Mutating a minibinder against holo-[acyl-carrier-protein] synthase

The target is holo-[acyl-carrier-protein] synthase from Actinomycetes.

Target sequence: MTTGVRGVGVDIVDLGAFAASLAEPGTRLTRAFSPTERRQCRERAEARGAGRAGGFSSSSLSSPTSASPASSSPAAASSPPGAVTPRRDEDPLARHLAARWAAKEAVIKAWSAALYGAPPPIPPDLLRWAEIETVCDAWGRPTVRLGGEVARQVAATLGDDVRWNVSLSHDGGSAIAFVVLEGPPRG

Starting binder sequence: DKALLREILVVAEDLLNTVEEGKEMEAAGYPIDEVAEAVQYQIYLIKLLARLLRKAKKVPKKNMKLAKKAFKEAGKYIKKTVKQYKKEKGQ

The two are predicted to dock like this:
């Protein structure tokens, strides 16, 4: 009768490997992100680069206002890791995109856990990663937004009453996303 | 210098890419609100690309050609999409 946890997903992304994949000539890795995700990530990366005037923005994420996630993740589209020696630390766009990538992977893992014993509703090679979005409010709080075929298949397999809870973090050379899928029991 | 010119190419390519994404979304039957979100990003990239071009002292012909193509294709697509958006929202 009550809503409960239907699945949990976690993903961890090496920022250096992700940045290297993003920098590969001819990469289509940016197509894994929706225009909204790319816009928000670029805006946050610009604020961070321009925030040399307010140069505490990234350090304040560990301060009392740190509820705002600063970054997200890679990488499942999964360029080979380590193709290029990465700039670990100073590609703010790559950092934000990496955290969103981990969130996409964590969503898929949470969904998969809820479907234990059943085949994936979308074959991996047909999955459109841009349909699994992490979008932020004005305070940088992330939420998961589903579109297209992913949204349709989630509704078909789990119903309309599910909720995706996401938390993002980064430290050192990694980004992490943690997703808790909640919903009433089916059936 | 070299990083700035590289960034101009990357942003111009991304702008062209998001125009193609918008066309693909329309062809696949996506709601106009989602297509309009791609337009928001195109506008952002247009502003960014213009800013990068003003910052560069000399822009090689290759970079400038790509930037002009990106502005032209995005401008046409945005104009079309805004018109379609207004029609579907009853204006």
């Amino acid at each position: 009768m009550t809503t409960g946890v239907r699945g949990v997903g976690v993903d961890i992304v090496d920022l250096g490997a992700f940045a290297a994949s993003l920098a590969e000539p001819g990469t289509r890795l940016t197509r894994a992100f929706s225009p909204t995700e790319r816009r928000q990530c670029r805006e946050r990366a610009e604020a961070r680069g321009a925030g040399r005037a307010g140069g505490f923005s990234s350090s304040s994420l560990s301060s009392p206002t740190s509820a705002s996630p600063a970054s997200s993740s890679p990488a499942a589209a999964s360029s080979p890791p380590g193709a290029v020696t990465p700039r670990r630390d100073e590609d703010p766009l790559a950092r934000h995109l990496a955290a969103r990538w981990a969130a996409k992977e964590a969503v898929i893992k949470a969904w998969s856990a809820a479907l234990y014993g059943a085949p994936p509703p979308i074959p991996p090679d047909l999955l459109r990663w841009a349909e699994i979005e992490t979008v932020c409010d004005a305070w940088g709080r992330p939420t998961v937004r589903l579109g297209g075929e992913v949204a349709r298949q989630v509704a078909a397999t789990l119903g309309d009453d599910v909720r995706w809870n996401v938390s993002l973090s980064h430290d050192g050379g990694s980004a992490i996303a943690f997703v808790v899928l909640e919903g009433p029991p089916r059936g | 210098d070299k990083a700035l010119l590289r960034e101009i190419l990357v942003v111009a390519e991304d702008l062209l890419n998001t125009v193609e994404e918008g066309k693909e979304m329309e062809a696949a039957g996506y709601p106009i609100d989602e297509v309009a979100e791609a337009v928001q990003y195109q506008i952002y990239l247009i502003k960014l690309l213009a800013r990068l071009l003003r910052k560069a002292k000399k822009v090689p012909k290759k970079n400038m050609k790509l930037a002009k193509k990106a502005f032209k294709e995005a401008g046409k697509y945005i104009k079309k999409t805004v018109k379609q958006y207004k029609k579907e929202k009853g204006q």

All structures and binding outcomes here are computed predictions, and none has been measured.

1. Problem: Does the binder mutation L45R improve, impair or maintain binding? Solution: It likely impairs binding severely. In the starting design, Leu45 on the binder's second helix rests against target Arg42. With arginine there, the model finds no reliable placement for the binder, plausibly because a nonpolar contact has become a meeting of positive charges. The start remains the running best.

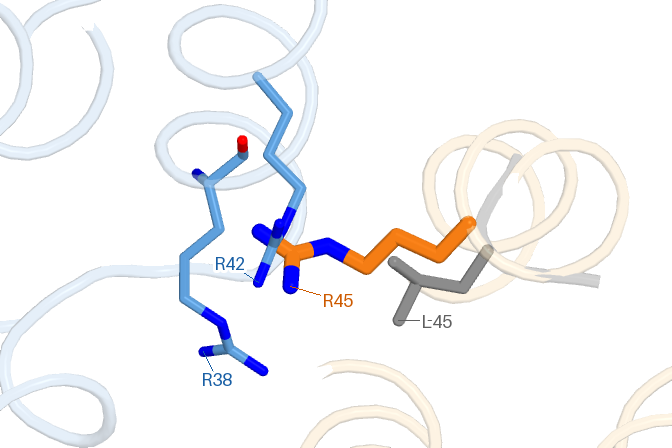
L45R laid onto the earlier pose near target Arg38 and Arg42, with the old side chain gray, the new one orange and target residues blue. Dashes in these pictures mark polar contacts in a single prediction; the description keeps to bonds found in a majority of the models.

2. Problem: Is a candidate with A38F and Y44N worth synthesizing, judging by its predicted affinity? Solution: No, it is expected to bind far worse. On the second helix, Phe38 still touches target Pro35 as alanine does, but Asn44 gives up the tyrosine's packing against target Arg42 and Glu43 and its hydrogen bond to Glu46. The binder shifts, gaining contacts along its first helix while its Glu37 leaves target Thr36 and Arg145. This pair alone cannot assign the blame.

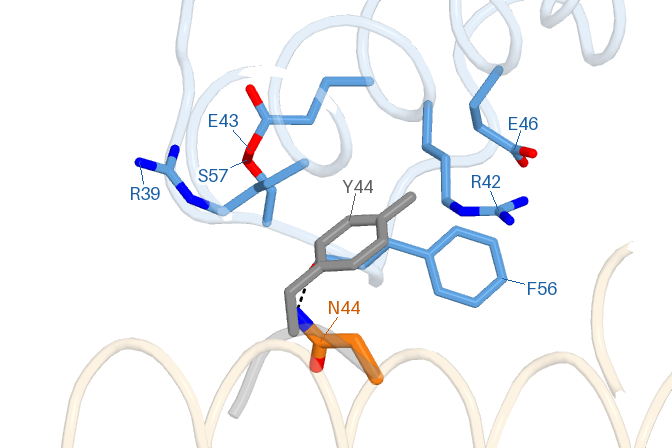
Y44N with target Arg39, Arg42, Glu43 and Glu46.

3. Problem: Would you call Y41N a gain or a loss for binding? Solution: A large predicted loss. Tyr41, on the binder's second helix, lies against target Pro35, Arg38, Arg39 and Arg42 and hydrogen bonds to Arg42. With asparagine, no dependable complex emerges. A small amide can form hydrogen bonds, but presumably cannot cover the proline and the long arginine side chains as an aromatic ring does.

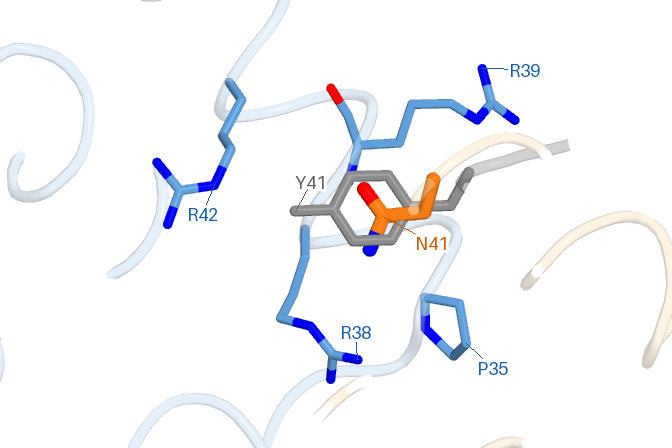
Y41N with target Pro35, Arg38, Arg39 and Arg42.

4. Problem: Is the N17E candidate expected to be a poorer binder than the running best? Solution: No, it is predicted to be about equivalent. Asn17 on the first helix packs against target Arg31, and glutamate replaces that contact with a salt bridge. Pairing charges costs some hydration and side-chain freedom, which may cancel the attraction. The mutation is not kept.

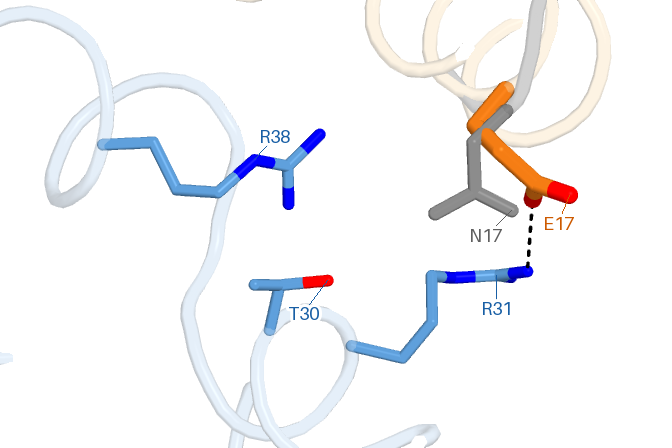
N17E with target Thr30, Arg31 and Arg38.

5. Problem: Are E37F and Y41E together harmful or helpful to the complex? Solution: Very harmful, by prediction, leaving no trustworthy binding mode. In the running best, Glu37 on the second helix hydrogen bonds to target Thr36 and pairs with Arg145, although it lies near target Glu133. Phenylalanine can make neither polar bond, and glutamate at binder position 41 lacks the ring that covers Pro35 and the arginines. Either change could be responsible.

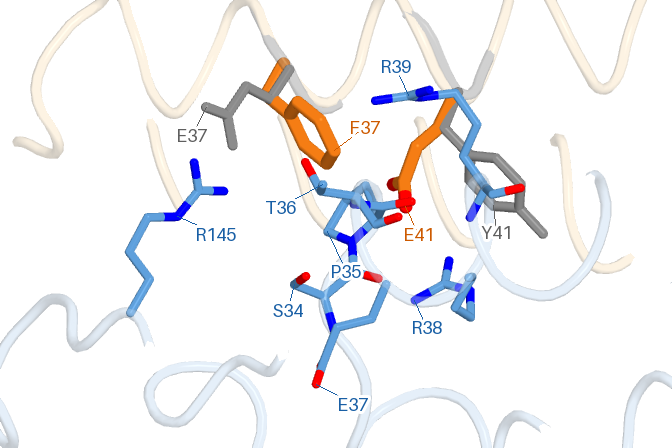
E37F and Y41E laid onto the earlier pose, with target Pro35, Thr36, Arg38, Arg39 and Arg145.

6. Problem: Does Y44N by itself improve, impair or maintain binding? Solution: It likely impairs binding greatly. Without the tyrosine's contacts to target Arg42, Glu43 and Glu46, the binder's position becomes uncertain. Asparagine is probably too short to span that patch. This mutation could thus suffice to explain candidate 2, though the effect of A38F remains unknown.

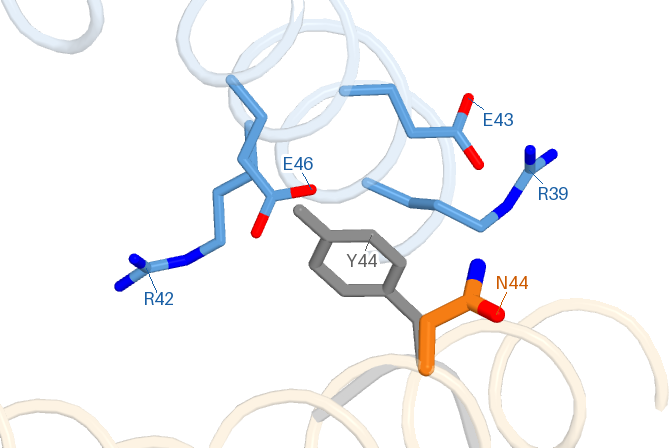
Y44N laid onto the earlier pose, with target Arg39, Arg42, Glu43 and Glu46.

7. Problem: If the goal is higher predicted affinity, is L45F with L48K worth making? Solution: No, it is expected to bind much worse. On the second helix, Leu45 packs against target Arg42, while Leu48 only grazes Arg42 and Glu46. The candidate has no convincing docked position. The larger ring may crowd Arg42 or the lysine may repel it, but these effects cannot be separated.

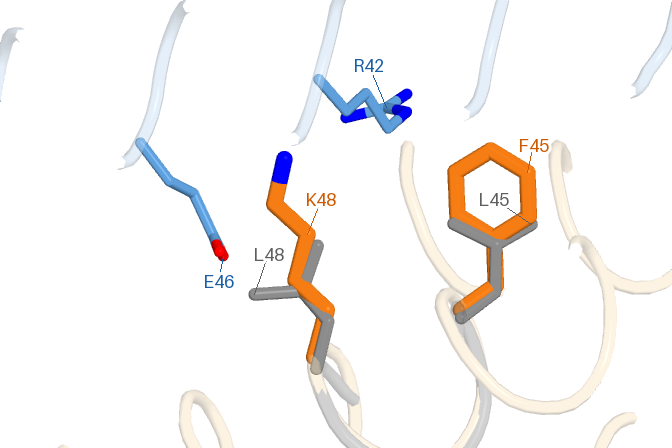
L45F and L48K laid onto the earlier pose, with target Arg42 and Glu46.

8. Problem: In your view, is E24W with Y41N a gain or a loss? Solution: Seemingly a heavy loss, with no reliable complex predicted. Tryptophan removes the charge by which Glu24, on the first helix, pairs with target Arg31, and asparagine again removes the binder's Tyr41 ring. Since Y41N alone fares very badly, we learn little about E24W.

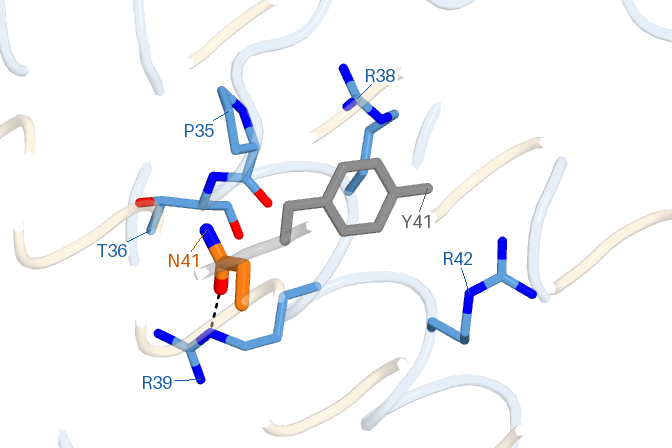
Y41N with target Pro35, Thr36, Arg38, Arg39 and Arg42.

9. Problem: Are E21K and R51Y predicted to make a poorer binder than the running best? Solution: Yes, a far poorer one in the model. Glu21 on the first helix forms salt bridges with target Arg31 and Arg38, and Arg51 on the second pairs with target Glu46. The candidate docks differently, with Lys21 finding no lasting partner and Tyr51 lying against target Pro123 and Leu126. Losing complementary charges on both helices plausibly undoes the original arrangement.

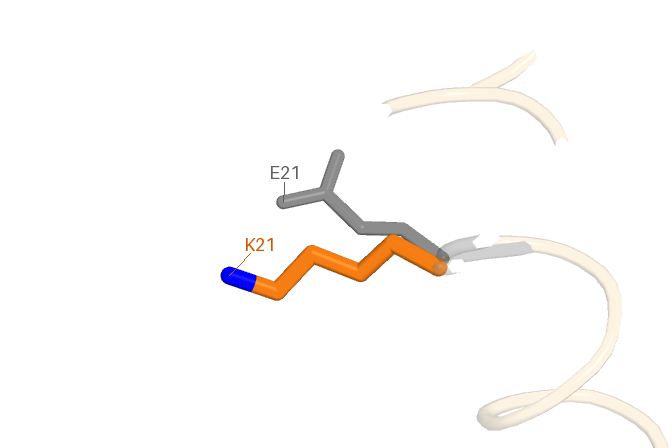
E21K with the old binder laid onto the new pose and no target residue near enough to draw.

10. Problem: Is V10E with E21D harmful or helpful? Solution: It is predicted to be harmful. On the first helix, residue 10 only brushes target Arg42, whether valine or glutamate. Asp21 keeps the salt bridges to target Arg31 and Arg38 but loses glutamate's packing against Arg31. These small differences do not clearly explain the decline, and the start is still the running best.

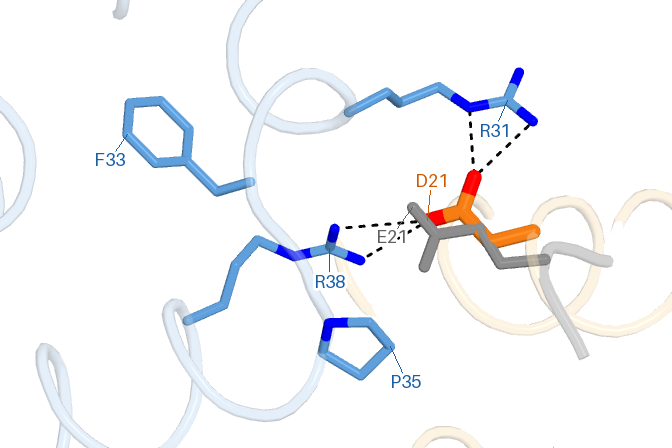
E21D with target Arg31, Phe33, Pro35 and Arg38.

11. Problem: Do D14E and A28G improve, impair or maintain binding? Solution: They likely maintain it. Asp14 on the first helix bridges target Arg38 and Arg42, whereas Glu14 pairs only with Arg38. Binder residue 28 has no consistent contact in either form. Packing by binder Asn17 and Leu45 also disappears, so the contacts suggest a cost that the outcome does not show. Neither mutation is kept.

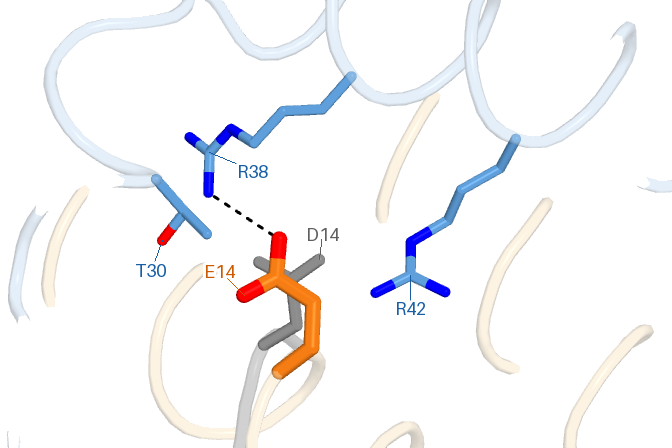
D14E with target Thr30, Arg38 and Arg42.

12. Problem: Going by computed affinity, is the Q40E candidate worth synthesizing? Solution: No, it is predicted to bind worse. Gln40 on the second helix hydrogen bonds to target Arg39. Glutamate might seem a natural partner for arginine, yet it hardly reaches Arg39, and binder Glu37 loses its bonds to target Thr36 and Arg145. Another acid one turn from Glu37 may disturb the local geometry.

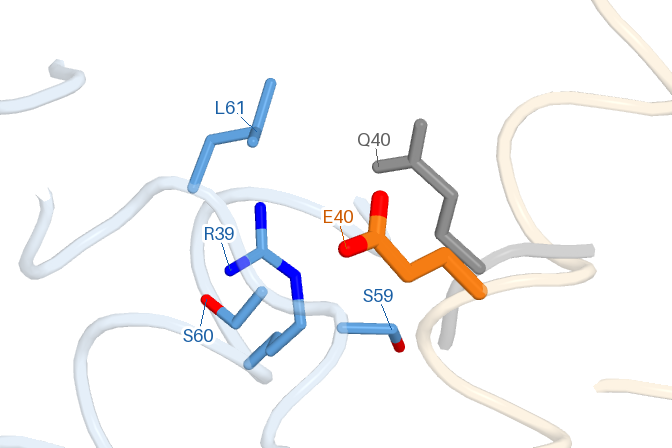
Q40E with target Arg39, Ser59, Ser60 and Leu61.

13. Problem: Would you judge Y41W a gain or a loss for binding? Solution: A large loss, as computed. Tryptophan is aromatic too, yet tyrosine's fit against target Pro35, Arg38, Arg39 and Arg42 gives way to a complex the model cannot settle. The bulkier ring may not fit, and it lacks tyrosine's hydroxyl. Together with Y41N, this suggests that the site is particular about shape.

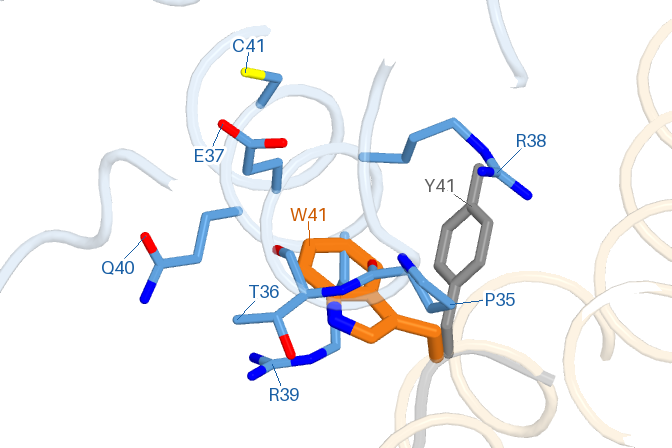
Y41W laid onto the earlier pose, with target Pro35, Thr36, Arg38 and Arg39.

14. Problem: Is a candidate with only E21D expected to be a poorer binder than the running best? Solution: No, it is predicted to bind better. Asp21 retains the salt bridges to target Arg31 and Arg38 and now packs against Pro35. The backbone of binder Ala28 gains a hydrogen bond to target Arg152, and binder Tyr30 meets target Gly147, although binder Glu34 approaches the like-charged target Glu133. The shorter acid may let the helix settle closer. This points to V10E as the liability in candidate 10. E21D is carried forward in the new running best.

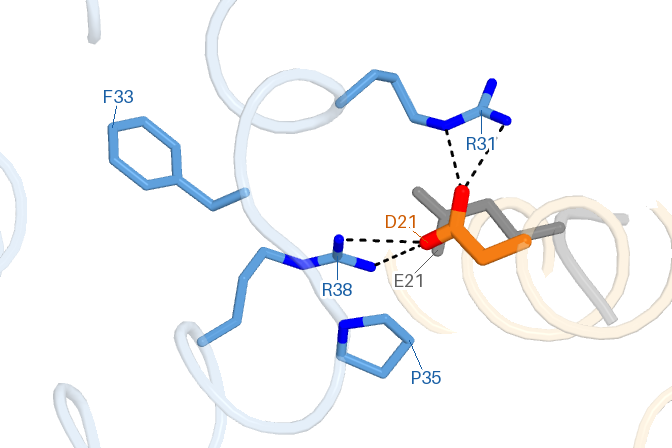
E21D with target Arg31, Phe33, Pro35 and Arg38.

15. Problem: Is A28W harmful or helpful to the complex? Solution: Very harmful, according to the prediction. Trp28, late in the first helix, rests against target Arg128, but the backbone hydrogen bond to Arg152 is gone. Binder Asp21 leaves target Pro35, and Tyr30 in the binder's loop trades packing against target Gly147 and Gly148 for a hydrogen bond to Glu131. The bulk seems to undo the close fit gained with E21D, and alanine stays.

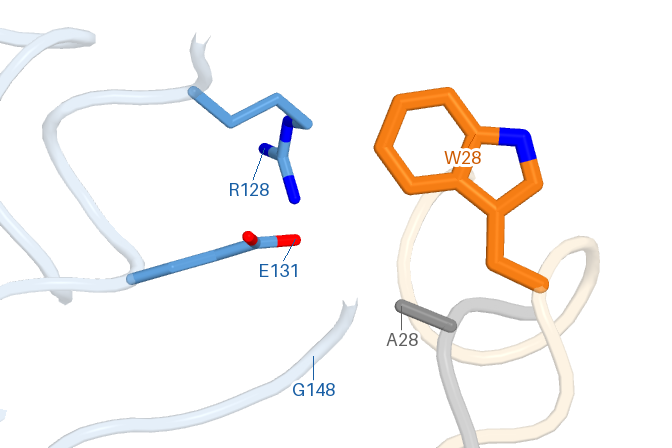
A28W with target Arg128, Glu131 and Gly148.

16. Problem: Do N17D and E34R improve, impair or maintain binding? Solution: They likely improve it. Asp17 still packs against target Arg31 and adds a salt bridge to target Arg28. On the second helix, Arg34 turns a like-charge encounter with target Glu133 into a salt bridge and lies against target Arg145 despite their shared charge. Binder Glu37 also comes near Glu133. The new pairings presumably outweigh these repulsions, though neither mutation can be credited alone. Both join the running best.

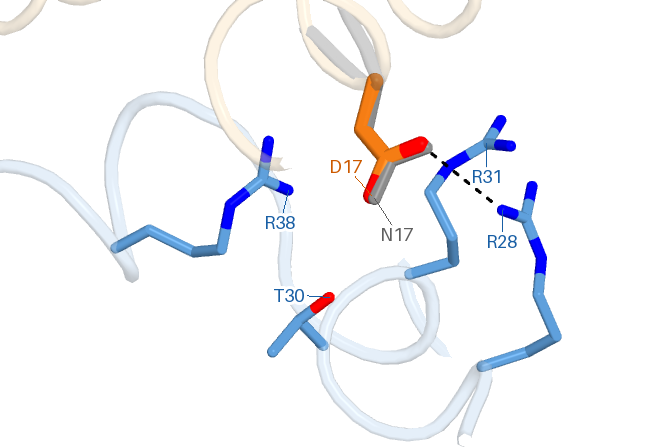
N17D with the old binder laid onto the new pose, beside target Arg28, Thr30, Arg31 and Arg38.

17. Problem: Is D21K worth making if we want higher predicted affinity? Solution: No, it is expected to bind far worse. Lys21 packs against target Arg31 and Pro35 and hydrogen bonds to the Arg31 backbone, but it forfeits aspartate's salt bridges and puts a positive charge beside Arg38. Binder Asp17 takes up those arginines, while binder Glu24 loses Arg31 and binder Met25 loses Pro35. The rearrangement apparently cannot make up for the reversed charge, so Asp21 stays.

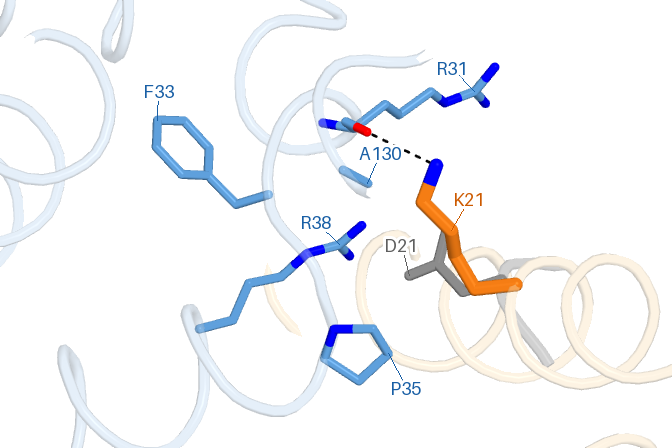
D21K with target Arg31, Phe33, Pro35 and Arg38.

The best design overall is candidate 16, which carries N17D, E21D and E34R and is predicted to bind far better than the start, with a confidently modelled interface.

Final binder sequence: DKALLREILVVAEDLLDTVEDGKEMEAAGYPIDRVAEAVQYQIYLIKLLARLLRKAKKVPKKNMKLAKKAFKEAGKYIKKTVKQYKKEKGQ

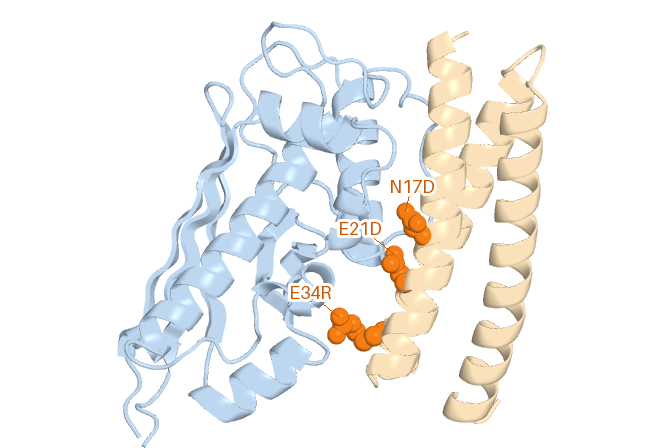
The whole final complex, with the target pale blue, the binder pale orange and side chains that differ from the start as orange spheres.

What, then, does this target want from a binder? Along the first helix, the predictions favor acids facing the target's arginines: Asp14 with Arg38 and Arg42, Asp17 with Arg28, Asp21 with Arg31 and Arg38, and Glu24 with Arg31 and Arg128. At binder position 21, aspartate is preferred to glutamate and strongly preferred to lysine. A small residue at 28 appears to leave room for the backbone to reach target Arg152 and for binder Tyr30 to lie against target Gly147 and Gly148.

Along the second helix, the predictions favor tyrosines at 41 and 44, covering the target surface from Pro35 to Glu46, with Leu45 against target Arg42 and neutral Gln40 beside target Arg39. Complementary charges flank this core, with binder Arg34, Glu37 and Arg51 meeting target Glu133, Arg145 and Glu46, respectively. The predictions argue against positive charge at binder positions 21 and 45, shrinking either tyrosine, and tryptophan at 28 or 41. They also discourage adding acids merely because the target is rich in arginine: glutamate makes little difference at 17, is unfavorable at 40 and appears unfavorable at 10.